Target, an AraC-like DNA-binding protein from Pseudomonadota (possibly a single domain): MSERSLKRLMVQETGLSFGRWRRQLHLVIALRELASGATVQRVSSDLGYESATAFIVMFKKALGTTPARYFAS

Starting design, a 92-residue minibinder: MDLLDELRKLFSEYPDENNLQLLDYVIDFAEKNGYTDEEIFNAFYAYFKEAIRRAAPSLSDEEVRAKAYSQGRLNHLLFKEIRKIRRAREAQ

Structure prediction before any mutation:
Amino acid sequence: MSERSLKRLMVQETGLSFGRWRRQLHLVIALRELASGATVQRVSSDLGYESATAFIVMFKKALGTTPARYFAS
Amino acid sequence: MDLLDELRKLFSEYPDENNLQLLDYVIDFAEKNGYTDEEIFNAFYAYFKEAIRRAAPSLSDEEVRAKAYSQGRLNHLLFKEIRKIRRAREAQ
Repeated sequence: MSERSLKRLMVQETGLSFGRWRRQLHLVIALRELASGATVQRVSSDLGYESATAFIVMFKKALGTTPARYFAS
Repeated sequence: MDLLDELRKLFSEYPDENNLQLLDYVIDFAEKNGYTDEEIFNAFYAYFKEAIRRAAPSLSDEEVRAKAYSQGRLNHLLFKEIRKIRRAREAQ
């Protein structure tokens, strides 16, 4: 899905659950980019996280495992 | 077998965000029963219409549909990304 289409989904987000909706959108983008070979560092930077650690915390909270473990199988 | 009923059960048991186990289960269930992507999206959409109506009963029907569409589409996109990763692993 294009970034333009993802941004339209964000604009449809309610104020009541924006943080959850934003996190789900970040997960879609992150899964696609990491599966295509992007580094955790690049994906974290592209999504605007303050550090790779902040991105990893979000990813683990949402999916129950770190990006490294999820893709290491 | 009714995918919407299964989503009702799963989201009741996993009401918060940690959804890898939930999505893995939904992927397995949908593949076992041969649902199309259209049917999968429609089940997510139908579930979120119900859930949003319960959580925010004062919203208009149009607001409920818009929010349910947005949430259902996002969950379906997550479903598809995880399914793609799993299929790539199975092909190895």

The site comprises a target helix spanning Arg20 to Ala35, a patch from Lys61 to Gly64, and the aromatic pair Tyr70 and Phe71. Binder helix 4 lies along the target helix and reaches the aromatic pair, while binder helix 2 and the loop before it meet the patch and target Arg23. All structures and outcomes here are computed, not measured in an assay.

In step 1, Asn18Asp leaves the binder's predicted hold on the target tighter than that of the starting design. In the loop before helix 2, Asn18 only grazes target Ala62, whereas Asp18 forms salt bridges with target Arg23 and Lys61. A carboxylate probably suits these basic surroundings better than a neutral amide. Binder Leu20 also trades its packing against target Leu63 for a backbone hydrogen bond to target Ala62. The variant becomes the running best.

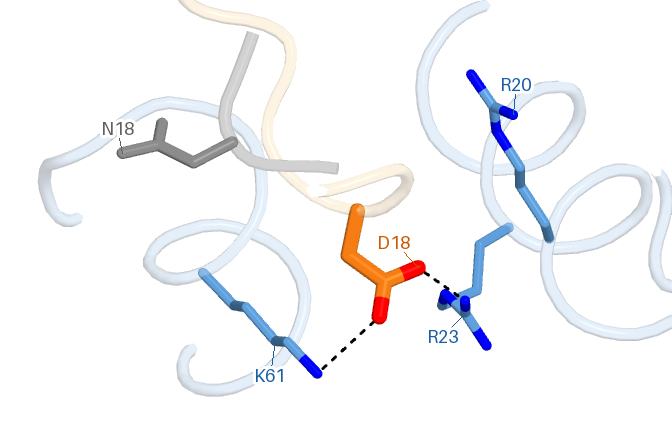
Asn18Asp with target Arg20, Arg23 and Lys61, the old binder overlaid on the new pose (old side chain gray, new orange, target blue). Dashes in these pictures mark polar contacts in a single prediction; the description keeps to bonds found in a majority of the models.

Step 2, Glu81Trp, is predicted to be, in short, much worse. Glu81, in helix 4, rests against target Leu31 and Arg32 and pairs with the arginine's charge. The variant has no reliable bound arrangement, plausibly because an indole adds bulk while forfeiting the salt bridge.

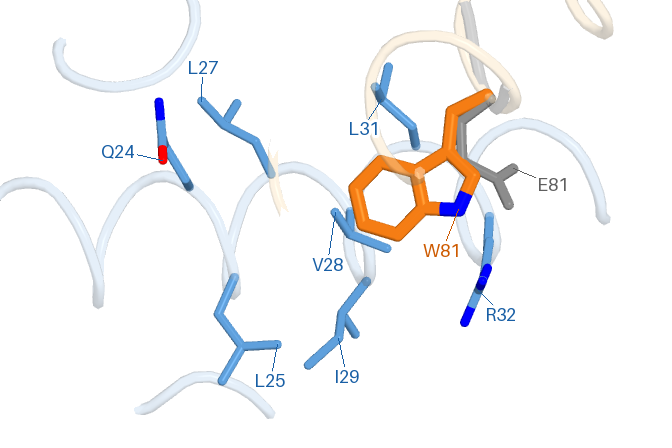
Glu81Trp overlaid on the earlier pose, with target Val28, Leu31 and Arg32.

In step 3, Ala56Leu greatly weakens predicted binding. Ala56, in the loop after helix 3, lightly touches target Glu13 and Thr14. The variant cannot be placed with confidence; crowding is possible, but such faint contacts do not explain the size of the loss.

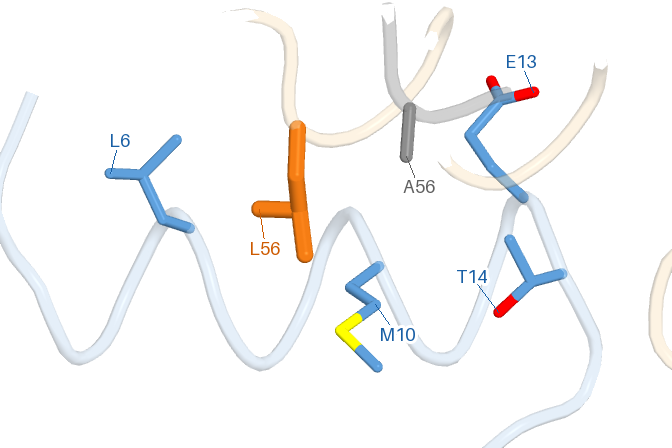
Ala56Leu with target Met10, Glu13 and Thr14.

For the step 4 variant, Leu20Ile/Gln21Glu/Ser70Ala/His76Leu, computed affinity declines sharply. In helix 2 of the running best, Leu20 hydrogen-bonds to target Ala62 through the backbone and Gln21 lies against target Leu63. In helix 4, Ser70 brushes target Trp21 and His76 has no consistent partner. The variant's position is uncertain, and no single mutation can be blamed.

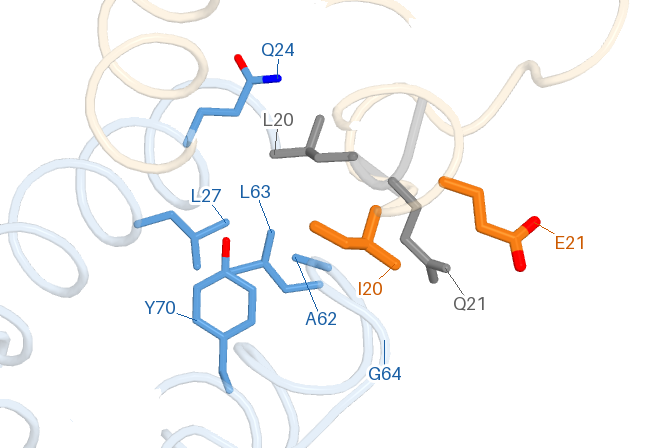
Leu20Ile/Gln21Glu overlaid on the earlier pose, with target Ala62, Leu63 and Gly64.

In step 5, Leu20Gln falls far short of the running best in predicted binding. No dependable complex emerges, although glutamine could in principle make the same backbone hydrogen bond to target Ala62. This suggests that the nonpolar leucine side chain helps position the start of helix 2.

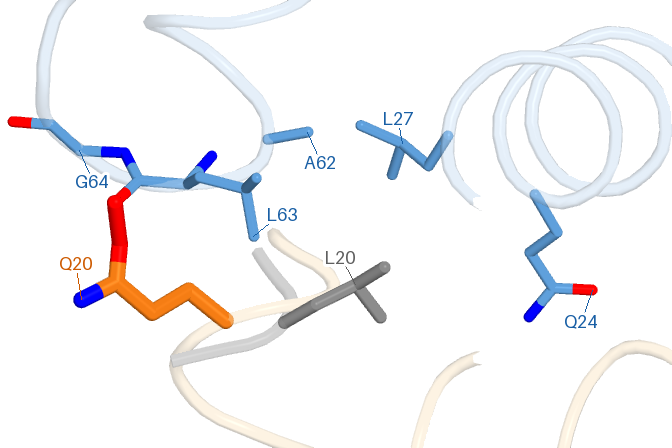
Leu20Gln with target Gln24, Leu27, Ala62 and Leu63.

In step 6, Leu78Met leaves the modelled hold much looser than that of the running best. Leu78, in helix 4, nestles against target Gln24, Leu27 and Val28, while the variant has no well-defined placement. Methionine is also hydrophobic, so leucine's branched, less flexible shape probably matters.

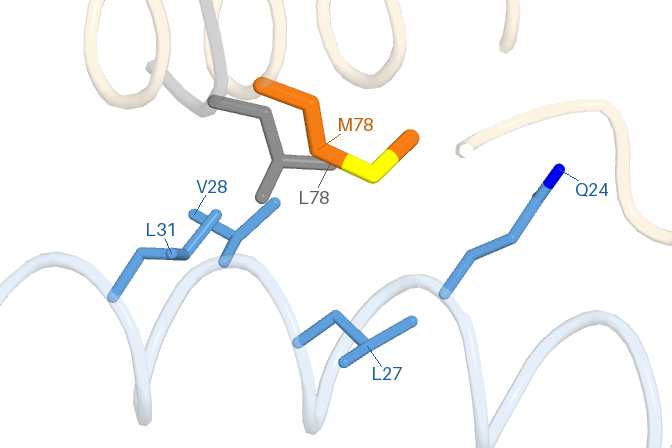
Leu78Met with target Gln24, Leu27, Val28 and Leu31.

The prediction for step 7, Lys67Arg, is in a word better. Lys67, in helix 4, skims target Leu16, and Arg67 touches target Met10 and Thr14 just as lightly, which explains little. Elsewhere, binder Leu20 gains packing against target Ala62, and binder Gln21 gains a backbone hydrogen bond to that residue and contact with target Gly64. The benefit may therefore be indirect. The mutation is carried forward.

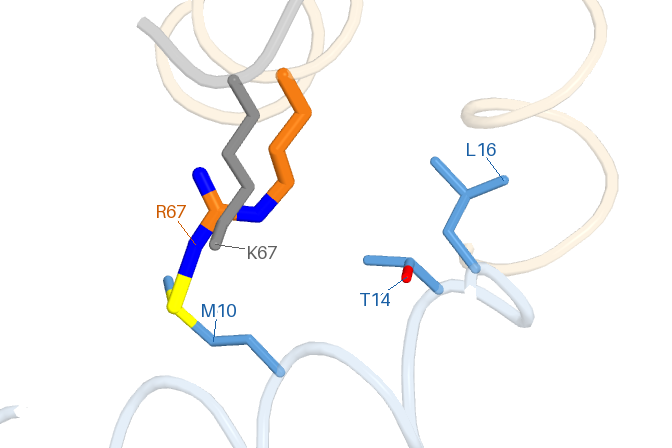
Lys67Arg with target Met10, Thr14 and Leu16.

In step 8, Leu74Gln severely weakens computed binding. Leu74, in helix 4, fits against target Trp21, Gln24 and Leu25. With glutamine the complex is poorly determined, presumably because a polar amide is costly to bury against this largely nonpolar surface.

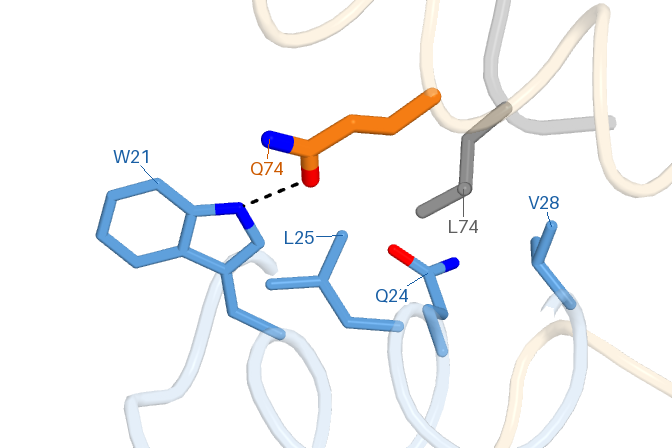
Leu74Gln with target Trp21, Gln24, Leu25 and Val28.

For Glu17Leu/Asn19Arg/Glu63Thr/Arg67Lys, in step 9, expected affinity drops steeply. Beforehand, loop residue Glu17 forms a salt bridge with target Arg20, Asn19 grazes target Lys61 and Ala62, and Glu63 and Arg67 in helix 4 make little or no contact. The variant lacks a credible binding mode. A more positive loop facing basic target residues may be responsible, but the mutations are not separated.

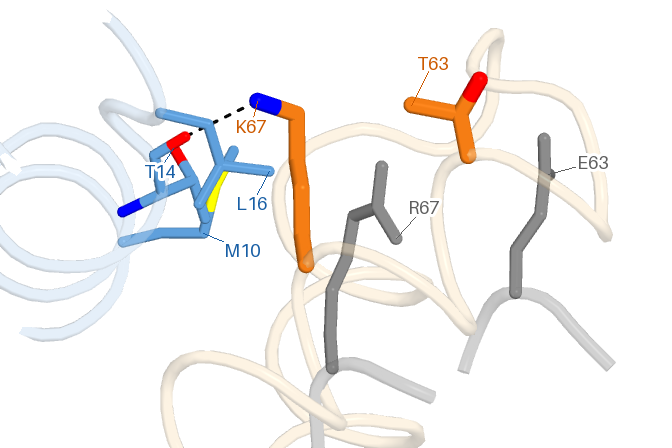
Glu63Thr/Arg67Lys with target Met10, Thr14 and Leu16.

In step 10, Glu17Pro/Arg67Lys/Asn75Met/Gln92Arg outperforms the running best in predicted binding. Pro17 still lies against target Arg20 but gives up the salt bridge, and terminal Arg92 loses the hydrogen bond that Gln92 makes to target Ser73. In helix 4, Lys67 skims target Met10, and Met75, like Asn75, only brushes target Gln24. These contacts do not account for the gain. Proline might stiffen the loop usefully, but no mutation can be credited alone. All four are carried forward, restoring the original Lys67.

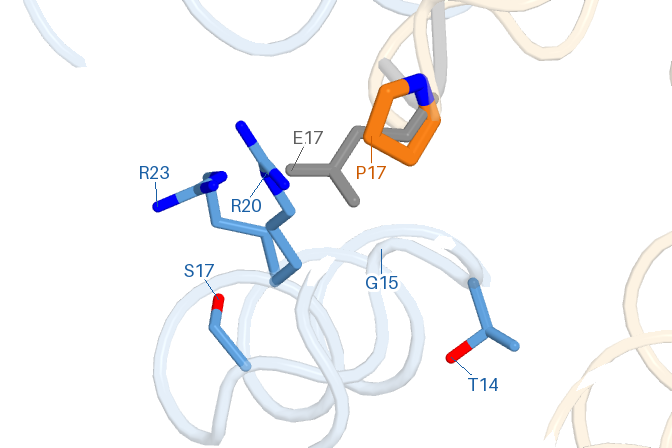
Glu17Pro with target Thr14, Arg20 and Arg23.

In step 11, Ile85Leu leaves the predicted hold far looser. Ile85, in helix 4, contacts target Leu31, Tyr70 and Phe71; Leu85 keeps Leu31 and Phe71 but loses Tyr70. Since the side chains are isomers, the position of the branch likely governs the fit against the aromatic pair.

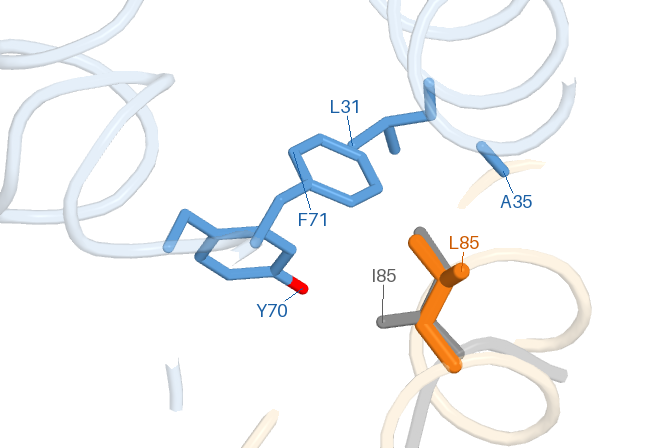
Ile85Leu with target Leu31, Ala35, Tyr70 and Phe71.

The computed verdict on step 12, Asn19Val, is much worse. Loop residue Asn19 makes only glancing contact with target Lys61 and Ala62, yet the variant cannot be reliably positioned. The contacts offer no explanation, though asparagine may permit a loop conformation that valine disfavors.

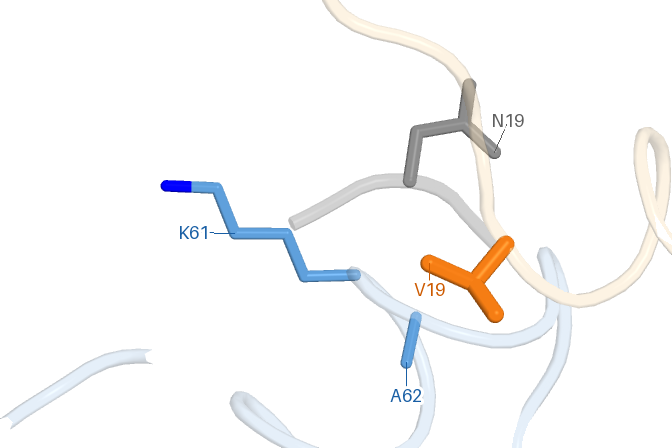
Asn19Val overlaid on the earlier pose, with target Lys61 and Ala62.

In step 13, Asp16Leu/Ile52Leu/Arg54Glu/Leu77Val greatly weakens modelled binding. In the running best, loop residue Asp16 grazes target Lys61; in helix 3, Ile52 grazes target Thr14 and Arg54 has no lasting contact. Only Leu77, in helix 4, sits firmly on the target, at Val28. A shorter valine might not reach it, but the variant's geometry is uncertain and the cause unresolved.

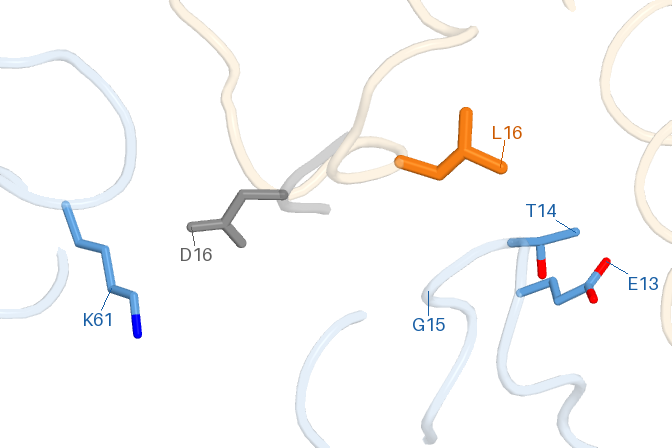
Asp16Leu overlaid on the earlier pose, with target Glu13, Thr14 and Lys61.

For Gln21Lys, in step 14, predicted affinity declines. Gln21 lies against target Leu63 and Gly64, whereas Lys21 only skims target Ala62 and Leu63. The neutral amide appears to settle on this uncharged stretch better than a longer, charged side chain.

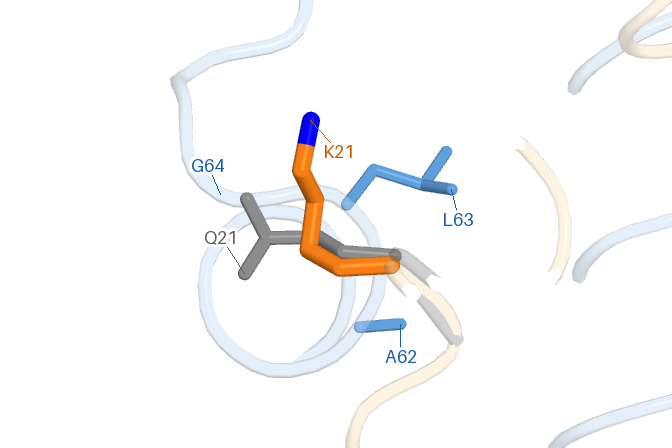
Gln21Lys with target Ala62, Leu63 and Gly64.

In step 15, Asp18Trp/Gln21Asn/Ala56Ile/Leu77Asp underperforms the running best in computed binding by a wide margin. Trp18 leans on target Arg23 but lacks the salt bridges that Asp18 now makes to target Arg20 and Arg23. The shorter Asn21 merely brushes target Ala62 to Gly64, Ile56 gains a faint contact with target Thr14, and Asp77 sets a charge against nonpolar target Val28. Several of these changes could contribute, and none is isolated.

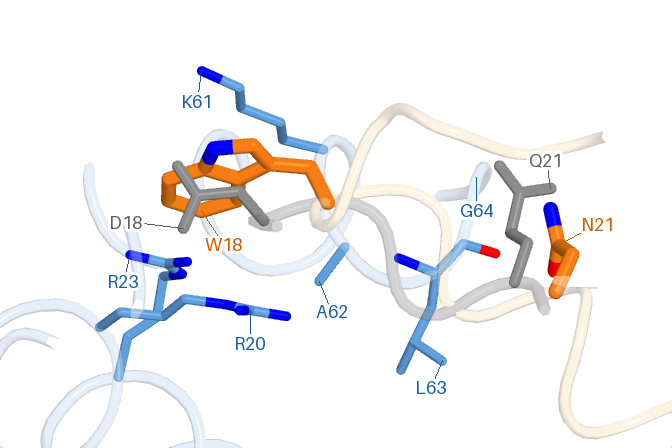
Asp18Trp/Gln21Asn with target Arg20, Arg23 and Lys61 to Gly64.

In step 16, Pro17Trp leaves the expected hold much looser. Pro17 rests against target Arg20, and the variant yields no trustworthy complex. The large indole may crowd this edge of the site or alter the loop that presents binder Asp18.

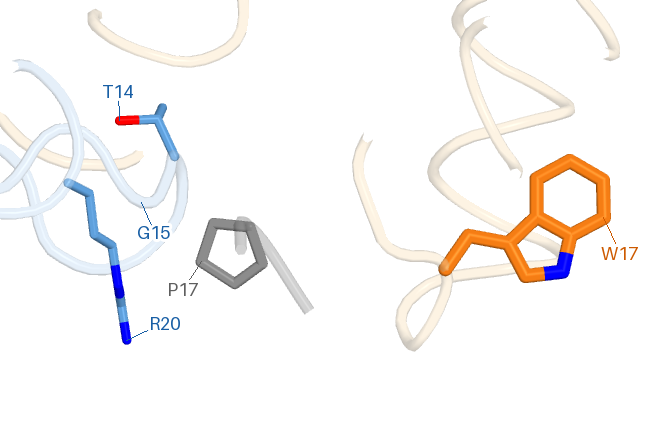
Pro17Trp overlaid on the earlier pose, with target Thr14, Gly15 and Arg20.

Step 17, Arg89Tyr, is predicted to be, simply put, far worse. Arg89, late in helix 4, donates a hydrogen bond to the backbone of target Tyr70. The variant's placement is unresolved; a rigid phenol probably cannot reproduce the reach and geometry of arginine.

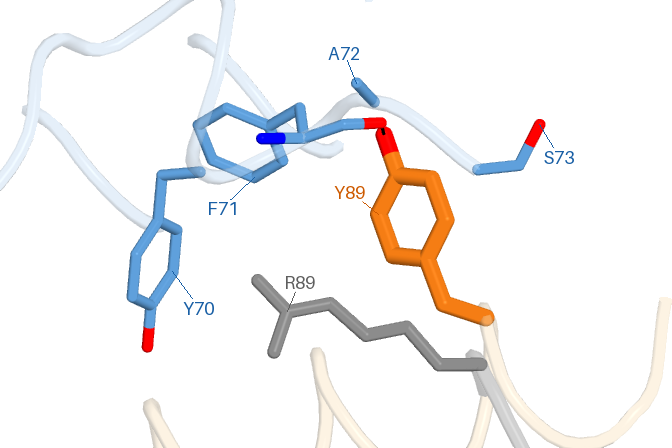
Arg89Tyr with target Tyr70, Phe71, Ala72 and Ser73.

The overall best is the step 10 design, which differs from the start by Glu17Pro/Asn18Asp/Asn75Met/Gln92Arg. It has a confidently modelled interface and is predicted to bind far better than the start.

Its sequence: MDLLDELRKLFSEYPDPDNLQLLDYVIDFAEKNGYTDEEIFNAFYAYFKEAIRRAAPSLSDEEVRAKAYSQGRLMHLLFKEIRKIRRAREAR

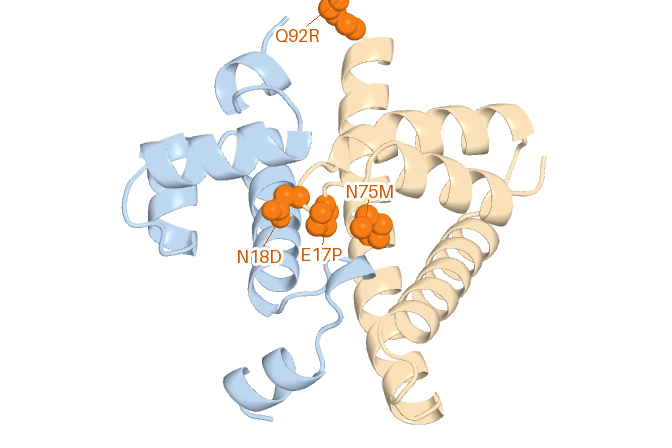
The whole final complex, with the target pale blue, the binder pale orange and side chains that differ from the start as orange spheres.

The predictions favor a closely fitted hydrophobic face on binder helix 4: Leu74 against target Trp21 and Leu25, Leu77 and Leu78 around target Val28, and Ile85 against target Leu31, Tyr70 and Phe71. Polar contacts complete this face, with binder Ser70 and Gln71 hydrogen-bonding to target Trp21 and Gln24, binder Glu81 pairing with target Arg32, and binder Arg89 reaching the backbone of target Tyr70. Glutamine at 74 and aromatic replacements at 81 or 89 are strongly disfavored, as are even the conservative Leu78Met and Ile85Leu.

Around the start of binder helix 2, the predictions favor an acidic Asp18 facing the target's basic Arg20, Arg23 and Lys61, together with Asn19, a nonpolar Leu20 and a neutral Gln21. Proline is accommodated at binder position 17, although its own contribution, like those of Met75 and Arg92, is not established. Tryptophan at 17, valine at 19, glutamine at 20, lysine at 21 and, in the loop after helix 3, leucine at 56 are each predicted to weaken binding and are best avoided.